# Minibinder mutants against a WbuC family cupin

An isoleucine stands out on one strand of the target, offering a hydrophobic surface with glycines and a glutamate close by. The target is a cupin fold metalloprotein of the WbuC family from Candidatus Woesebacteria, and a 69-residue minibinder meets it through binder helices 2 and 3.

Target sequence: MNPEFSREAKIGVSVVDTKEIKGLTEIARSNPEKRATITLDRTQGETLHKQIDAILPETYLRPHSHINPQRKTFVPLGGIAELVTFSDEGEILQKVLVGREIVPVVEVEANTWYTLVALSPFLVLEIKVNPTGYDKGKDEVFAPWAPEERTDEADIYFESLRQKLGLSPAS

Starting binder: NEVVVDESASGDEQIRQVQEAIKDNVQARQIFNKLLEWGKEFGKLSDEDKKEVVAAAVILLNEFLADQQ

This is the structural model for those sequences.
Amino acid sequence: MNPEFSREAKIGVSVVDTKEIKGLTEIARSNPEKRATITLDRTQGETLHKQIDAILPETYLRPHSHINPQRKTFVPLGGIAELVTFSDEGEILQKVLVGREIVPVVEVEANTWYTLVALSPFLVLEIKVNPTGYDKGKDEVFAPWAPEERTDEADIYFESLRQKLGLSPAS
Amino acid sequence: NEVVVDESASGDEQIRQVQEAIKDNVQARQIFNKLLEWGKEFGKLSDEDKKEVVAAAVILLNEFLADQQ
């Protein structure tokens, strides 16, 4: 459906039901990037951005940051992942295990290098405030020490990162 | 296979039961090891705390194993 006909057309309530959620993980499996998203925003450029992401153990999300004052909250909906933060030089600073039954809410401060590394198929709601309106192309600053996604360098880097976290090679 | 534990057993025995149930699944073992590490980090050391960690693990592991099917 086109963005102008949002999922909230029913009596002022917008839902993401279990069928859509289960389907999102399968879409992630079929995508080259190994991830999939449902946006809850009604229009382009909303100041409160909300989306649901599905990622997999093999999903490499390039370490990135959001500029001040953009803070991002993560609320897991299924599975388990490790939220990892980094120094400006790319050294791991903090590791937070995230999942509904262990750490069901985490918030990443603005100007923090971070990524998520899934231990299982992982479904998460993310919420971010964007005072000048959400713009995916401008809202992420990629860490210069982290390789671009879907390159040979990224494959090497991601497996090294997983090893530093005590994880076996991604599927 | 579904992970099932004897809920009347001690926390340590429940941990052993989970470990036995997933011994041949590398990814399941990684998940459980991370959950045990998390429990230690947050001081979940009593028998009842260990049972709580196992209860969370059973939910997450069964979700994971079902997705592998």

That isoleucine is target I80. Every structure here, like every gain, loss or tie, is computed rather than measured. Each mutant is made from the template, meaning the best design so far, and compared with it.

## 1. Q30D

Binder Q30, on helix 2, rests against target L167 and S168 and hydrogen-bonds to the serine's backbone and side chain. With Q30D introduced, predicted affinity for the target rises.

Aspartate keeps the same contacts, and binder K34 now also reaches target L167. The shorter side chain may draw this target loop closer to the helix. The mutant becomes the template.

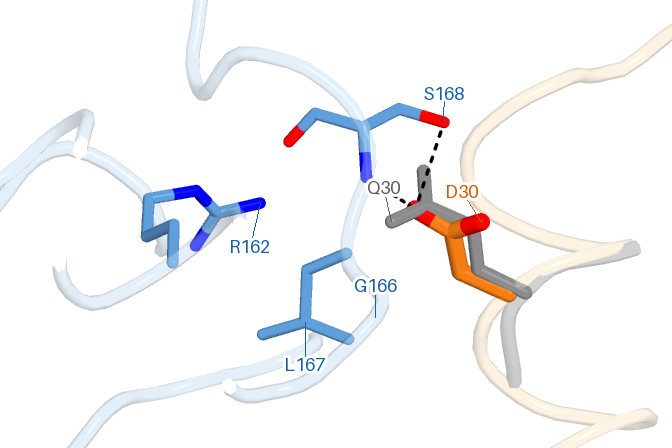
Q30D beside target R162, G166, L167 and S168, with the old side chain gray, the new one orange and target residues blue. Each close-up shows one of several predicted models, with close polar atoms joined by dashes; the discussion ignores those that don't recur across predictions.

## 2. V26Y

Binder V26, a turn earlier on helix 2, only grazes target S168. The affinity estimate for V26Y shows no real departure from the template.

Tyrosine makes the same glancing contact, so the position probably lies too far toward the rim for extra bulk to matter. V26 stays.

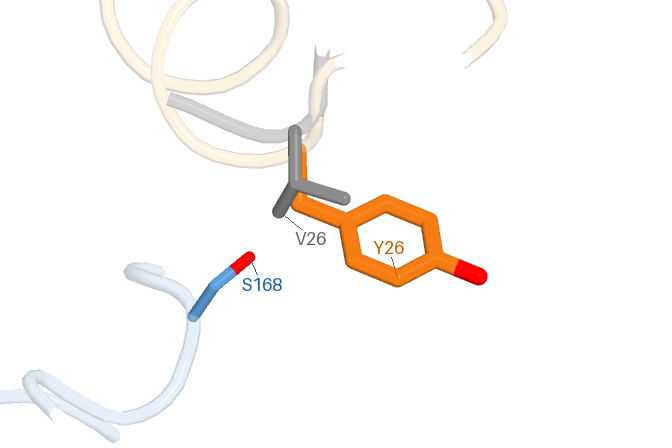
V26Y with target S168.

## 3. D30S

Binder D30 holds target L167 and S168 through packing and hydrogen bonds to the serine. The D30S mutant is predicted to be a worse binder than the template.

Serine retains only the hydrogen bond to the target S168 backbone, and binder K34 stops packing against target E82. Serine seems too small to supply both the packing and the polar contacts, and D30 is kept.

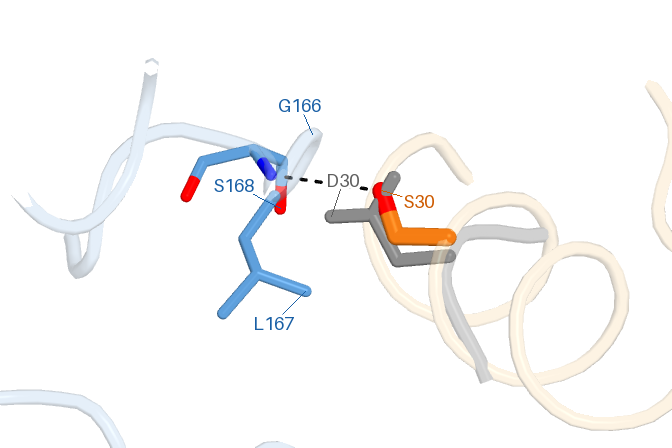
D30S next to target G166, L167 and S168.

## 4. D30F

An aromatic ring replaces binder D30, the hydrogen-bonding partner of target S168. With D30F on the binder, modelled binding is sharply down against the template.

The mutant cannot be placed reliably on the target, so its contacts are unknown. A large ring unable to form those hydrogen bonds plausibly crowds the loop. The mutation is dropped.

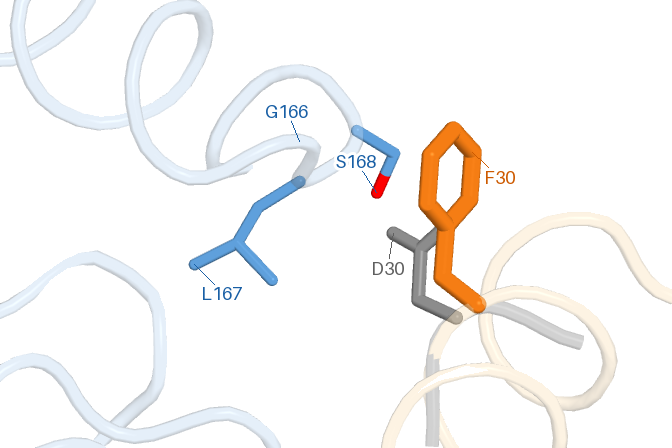
D30F shown with target G166, L167 and S168.

## 5. D67L

Binder D67, near the end of helix 3, forms a salt bridge with target R29 and leans on target P121. Once D67L is introduced, computed affinity falls.

Leucine still touches the proline but cannot pair with the arginine. The likely cost is the loss of negative charge beside a basic part of the target. D67 remains.

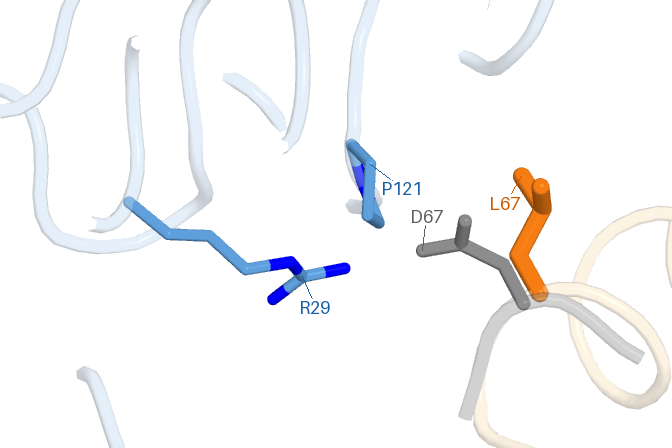
D67L with target R29 and P121.

## 6. E63I

Binder E63, on helix 3, hydrogen-bonds to the backbone of target G79 and forms a salt bridge with target R100. The affinity prediction for E63I is a decline from the template.

Isoleucine finds no lasting contact, and binder I59 loses its hold on target E101. A branched hydrocarbon cannot replace the polar interactions of a carboxylate, which probably accounts for the decline. The template keeps E63.

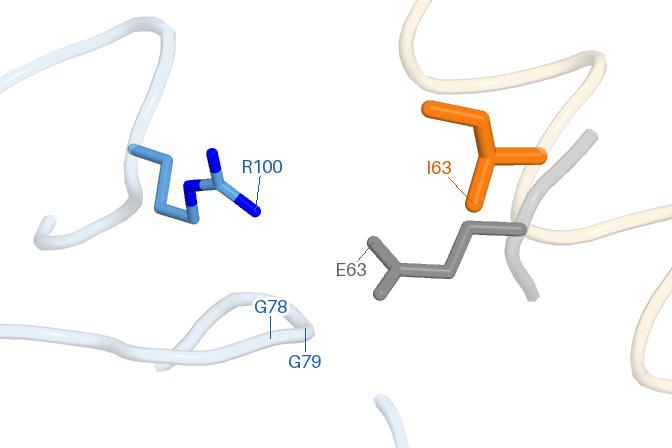
E63I near target G78, G79 and R100.

## 7. E63R

This mutation reverses the charge of binder E63, the partner of target G79 and R100. Against this target, E63R is expected to be a far worse binder than the template.

Arginine forms a salt bridge with target E101, and binder L60 gains contact with target I102. However, the backbone hydrogen bond is gone and the new positive charge sits close to target R100. That repulsion may explain why reversing the charge costs more than removing it. The mutant is set aside.

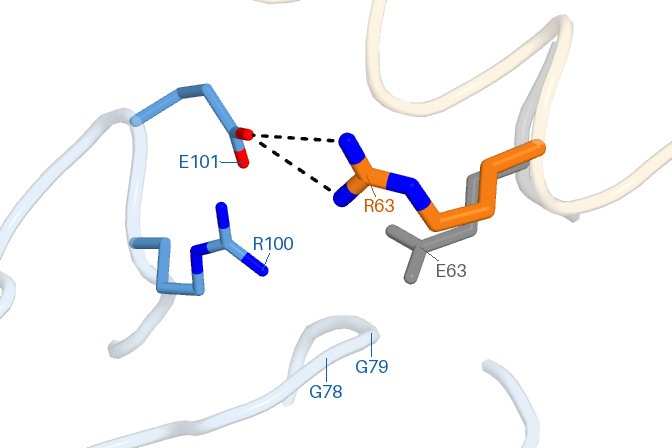
E63R among target G78, G79, R100 and E101.

## 8. L60T

Binder L60, on helix 3, lies against target I80 and E101. L60T on the binder sends predicted binding up relative to the template.

Threonine keeps the contact with target I80 and gives up the one with E101. The contacts alone do not explain the gain, though a smaller, polar side chain may sit more comfortably near the charged glutamate. L60T joins Q30D in the template.

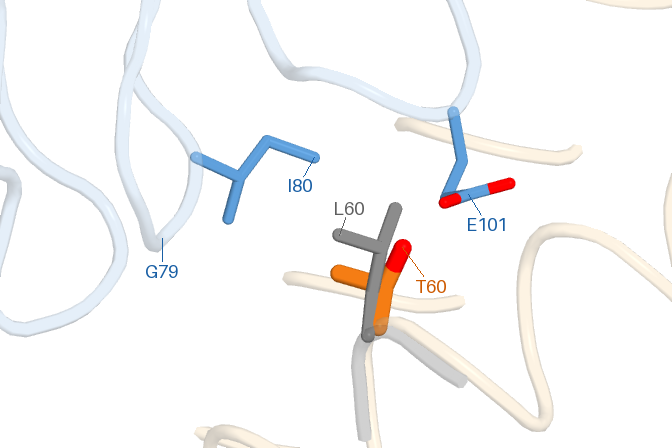
L60T beside target G79, I80 and E101.

## 9. W38K

Binder W38, on helix 2, covers target I102. With W38K in place, modelled affinity drops.

Lysine still reaches that isoleucine, but binder L35 loses contact with target I80. The broad indole ring probably supports the surrounding hydrophobic packing in a way that a thin, charged chain cannot. W38 is retained.

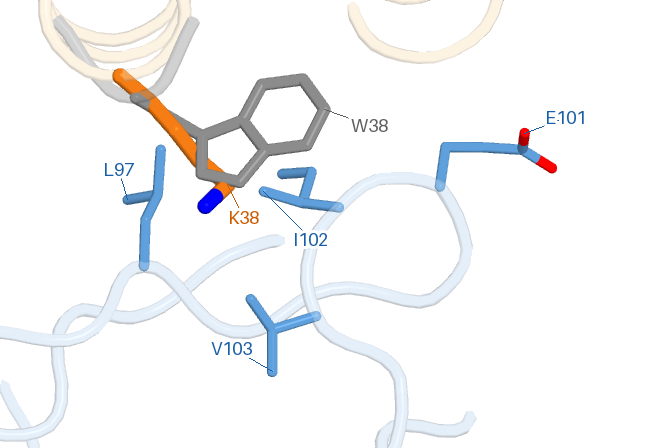
W38K with target L97, E101, I102 and V103.

## 10. K34P

Binder K34, on helix 2, nestles among target E82, L97, L119 and L167. It forms a salt bridge with E82 and a hydrogen bond to the target L165 backbone, despite the nearby positive charge of target K95. The affinity estimate for K34P shows a steep decline from the template.

No dependable bound arrangement emerges. Proline removes the lysine's reach and charge and also tends to break helices, and this mutant cannot separate those effects. K34 stays.

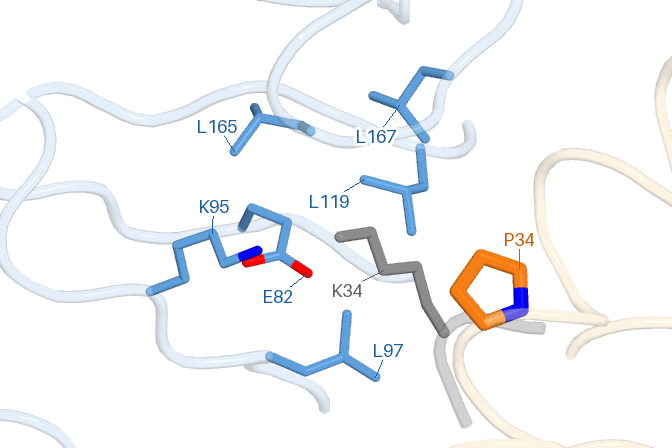
K34P shown with target E82, K95, L97, L119, L165 and L167.

## 11. T60N

Binder T60 touches target I80. The T60N mutant is predicted to bind about as well as the template.

Asparagine preserves that contact and adds a hydrogen bond to target E101, while binder I31 slips off target I80. The gain and loss may cancel, and the result fits a preference for compact polar residues here. The template keeps T60.

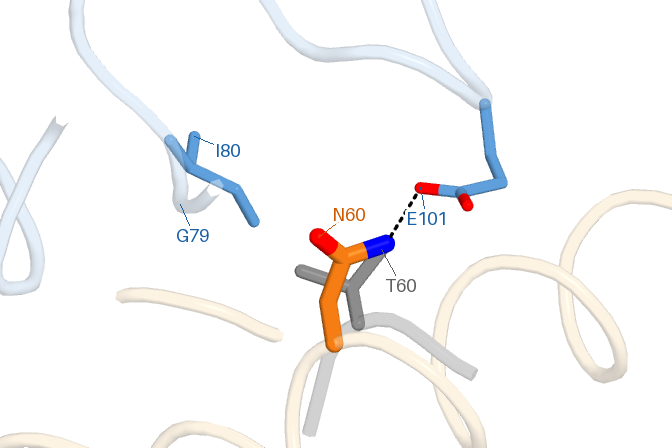
T60N near target G79, I80 and E101.

## 12. D67R

A positive charge replaces binder D67, which pairs with target R29 and contacts target P121. With D67R on the binder, computed binding is down against the template.

Arginine trades those contacts for a hydrogen bond to target T25. As with leucine, giving up an acid near target R29 is the likely penalty. The mutation is not carried forward.

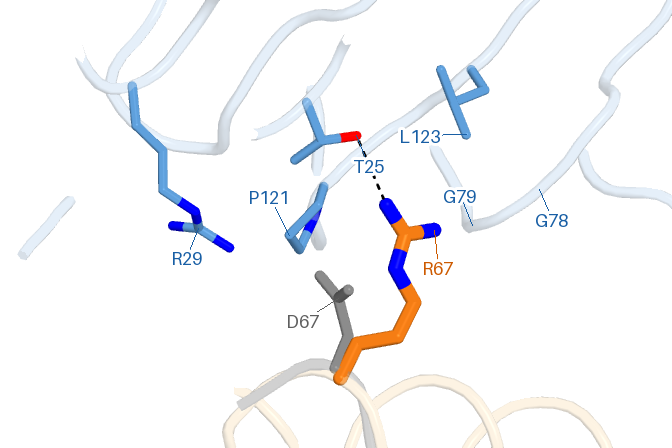
D67R with target T25, R29, G78, G79, P121 and L123.

## 13. F64L

Binder F64, on helix 3, sits against target loop residues S120 and P121. When F64L is introduced, predicted affinity holds steady.

Leucine touches only the serine, suggesting that neither the aromatic ring nor its contact with the proline is essential. F64 remains in the template.

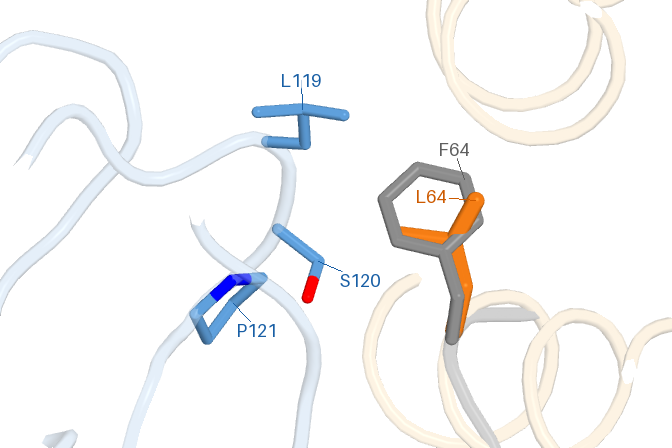
F64L beside target L119, S120 and P121.

## 14. D67E

This mutation lengthens binder D67, the acid that meets target R29 and P121, by one carbon. The affinity prediction for D67E is about level with the template.

Glutamate merely brushes target K22, R29 and P121. Since it does as well without a firm salt bridge, while leucine and arginine do worse, negative charge appears to matter more than exact geometry. D67 is kept.

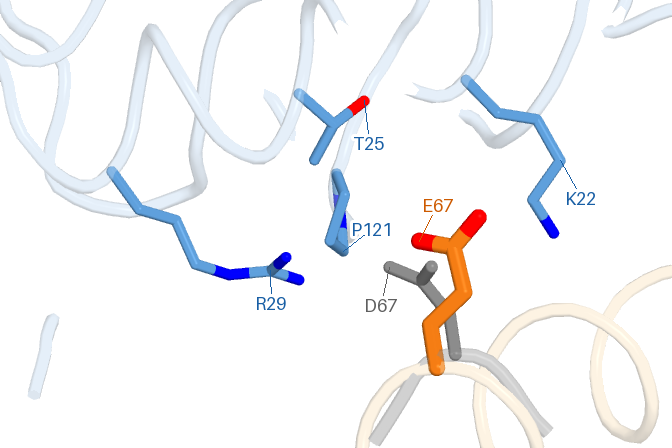
D67E near target K22, T25, R29 and P121.

## 15. L35I

Binder L35, on helix 2, presses into the hydrophobic patch of target I80, L97 and I102. The L35I mutant is modelled as a better binder than the template.

Isoleucine contacts target I80 and I102 but no longer L97. Its earlier branch point may fit the patch better, although the contacts offer no clear explanation. L35I enters the template.

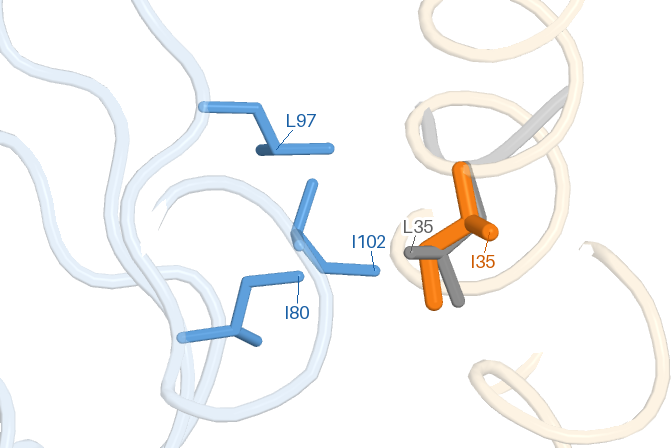
L35I with target I80, L97 and I102.

## 16. E63R

In the template that now carries L35I and L60T, binder E63 lies against target G78 and hydrogen-bonds to the target G79 backbone. E63R on this binder takes expected binding far below the template.

Arginine again pairs with target E101, loses the backbone hydrogen bond and approaches target R100. The same result in both backgrounds suggests a local mismatch of charge and hydrogen bonding. E63 stays.

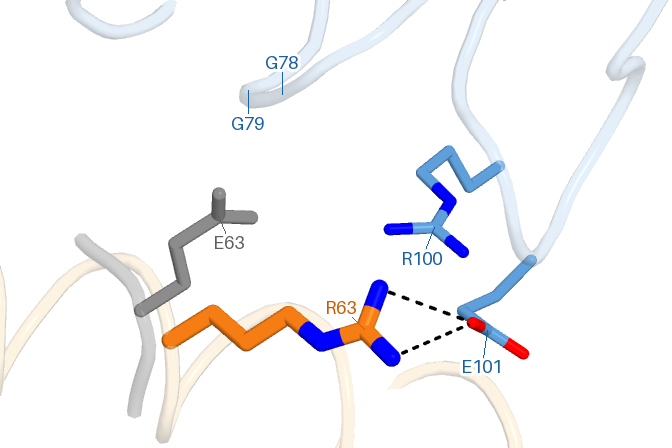
E63R beside target G78, G79, R100 and E101.

## The resulting design

The best design is Q30D+L35I+L60T. It is predicted to bind far better than the starting binder, and its interface is modelled with confidence.

Final binder: NEVVVDESASGDEQIRQVQEAIKDNVQARDIFNKILEWGKEFGKLSDEDKKEVVAAAVITLNEFLADQQ

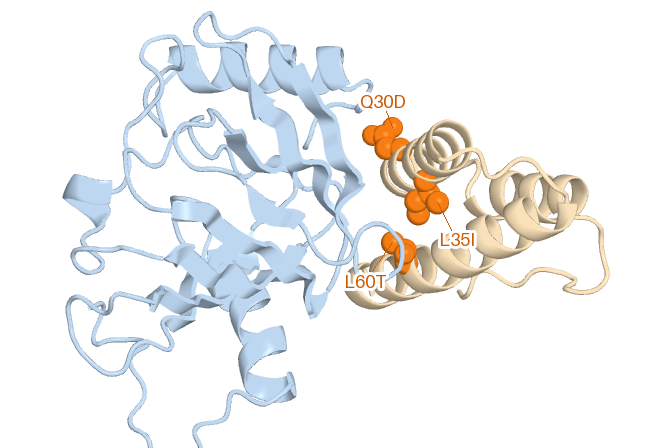
The whole final complex, with the target pale blue, the binder pale orange and the side chains changed by Q30D+L35I+L60T as orange spheres.

## What this target wants from a binder

The predictions favor a hydrophobic face on binder helix 2, with I31, I35 and W38 covering target I80, I102 and L119. Isoleucine is preferred to leucine at binder position 35, and tryptophan to lysine at 38. Polar anchors flank this face: binder D30 hydrogen-bonds to target S168, and binder K34 reaches target E82 and the L165 backbone.

On binder helix 3, they favor a compact polar residue at 60, either threonine or asparagine, and glutamate at 63 against the target G79 backbone. Either acid suits binder position 67, although D67 makes no steady contact in the final model. Binder positions 26 and 64 tolerate the substitutions tried.

The largest predicted losses, and so the binder changes most worth avoiding, come from phenylalanine at 30, proline at 34 and arginine at 63. Serine at 30, lysine at 38, isoleucine at 63 and leucine or arginine at 67 are also disfavored.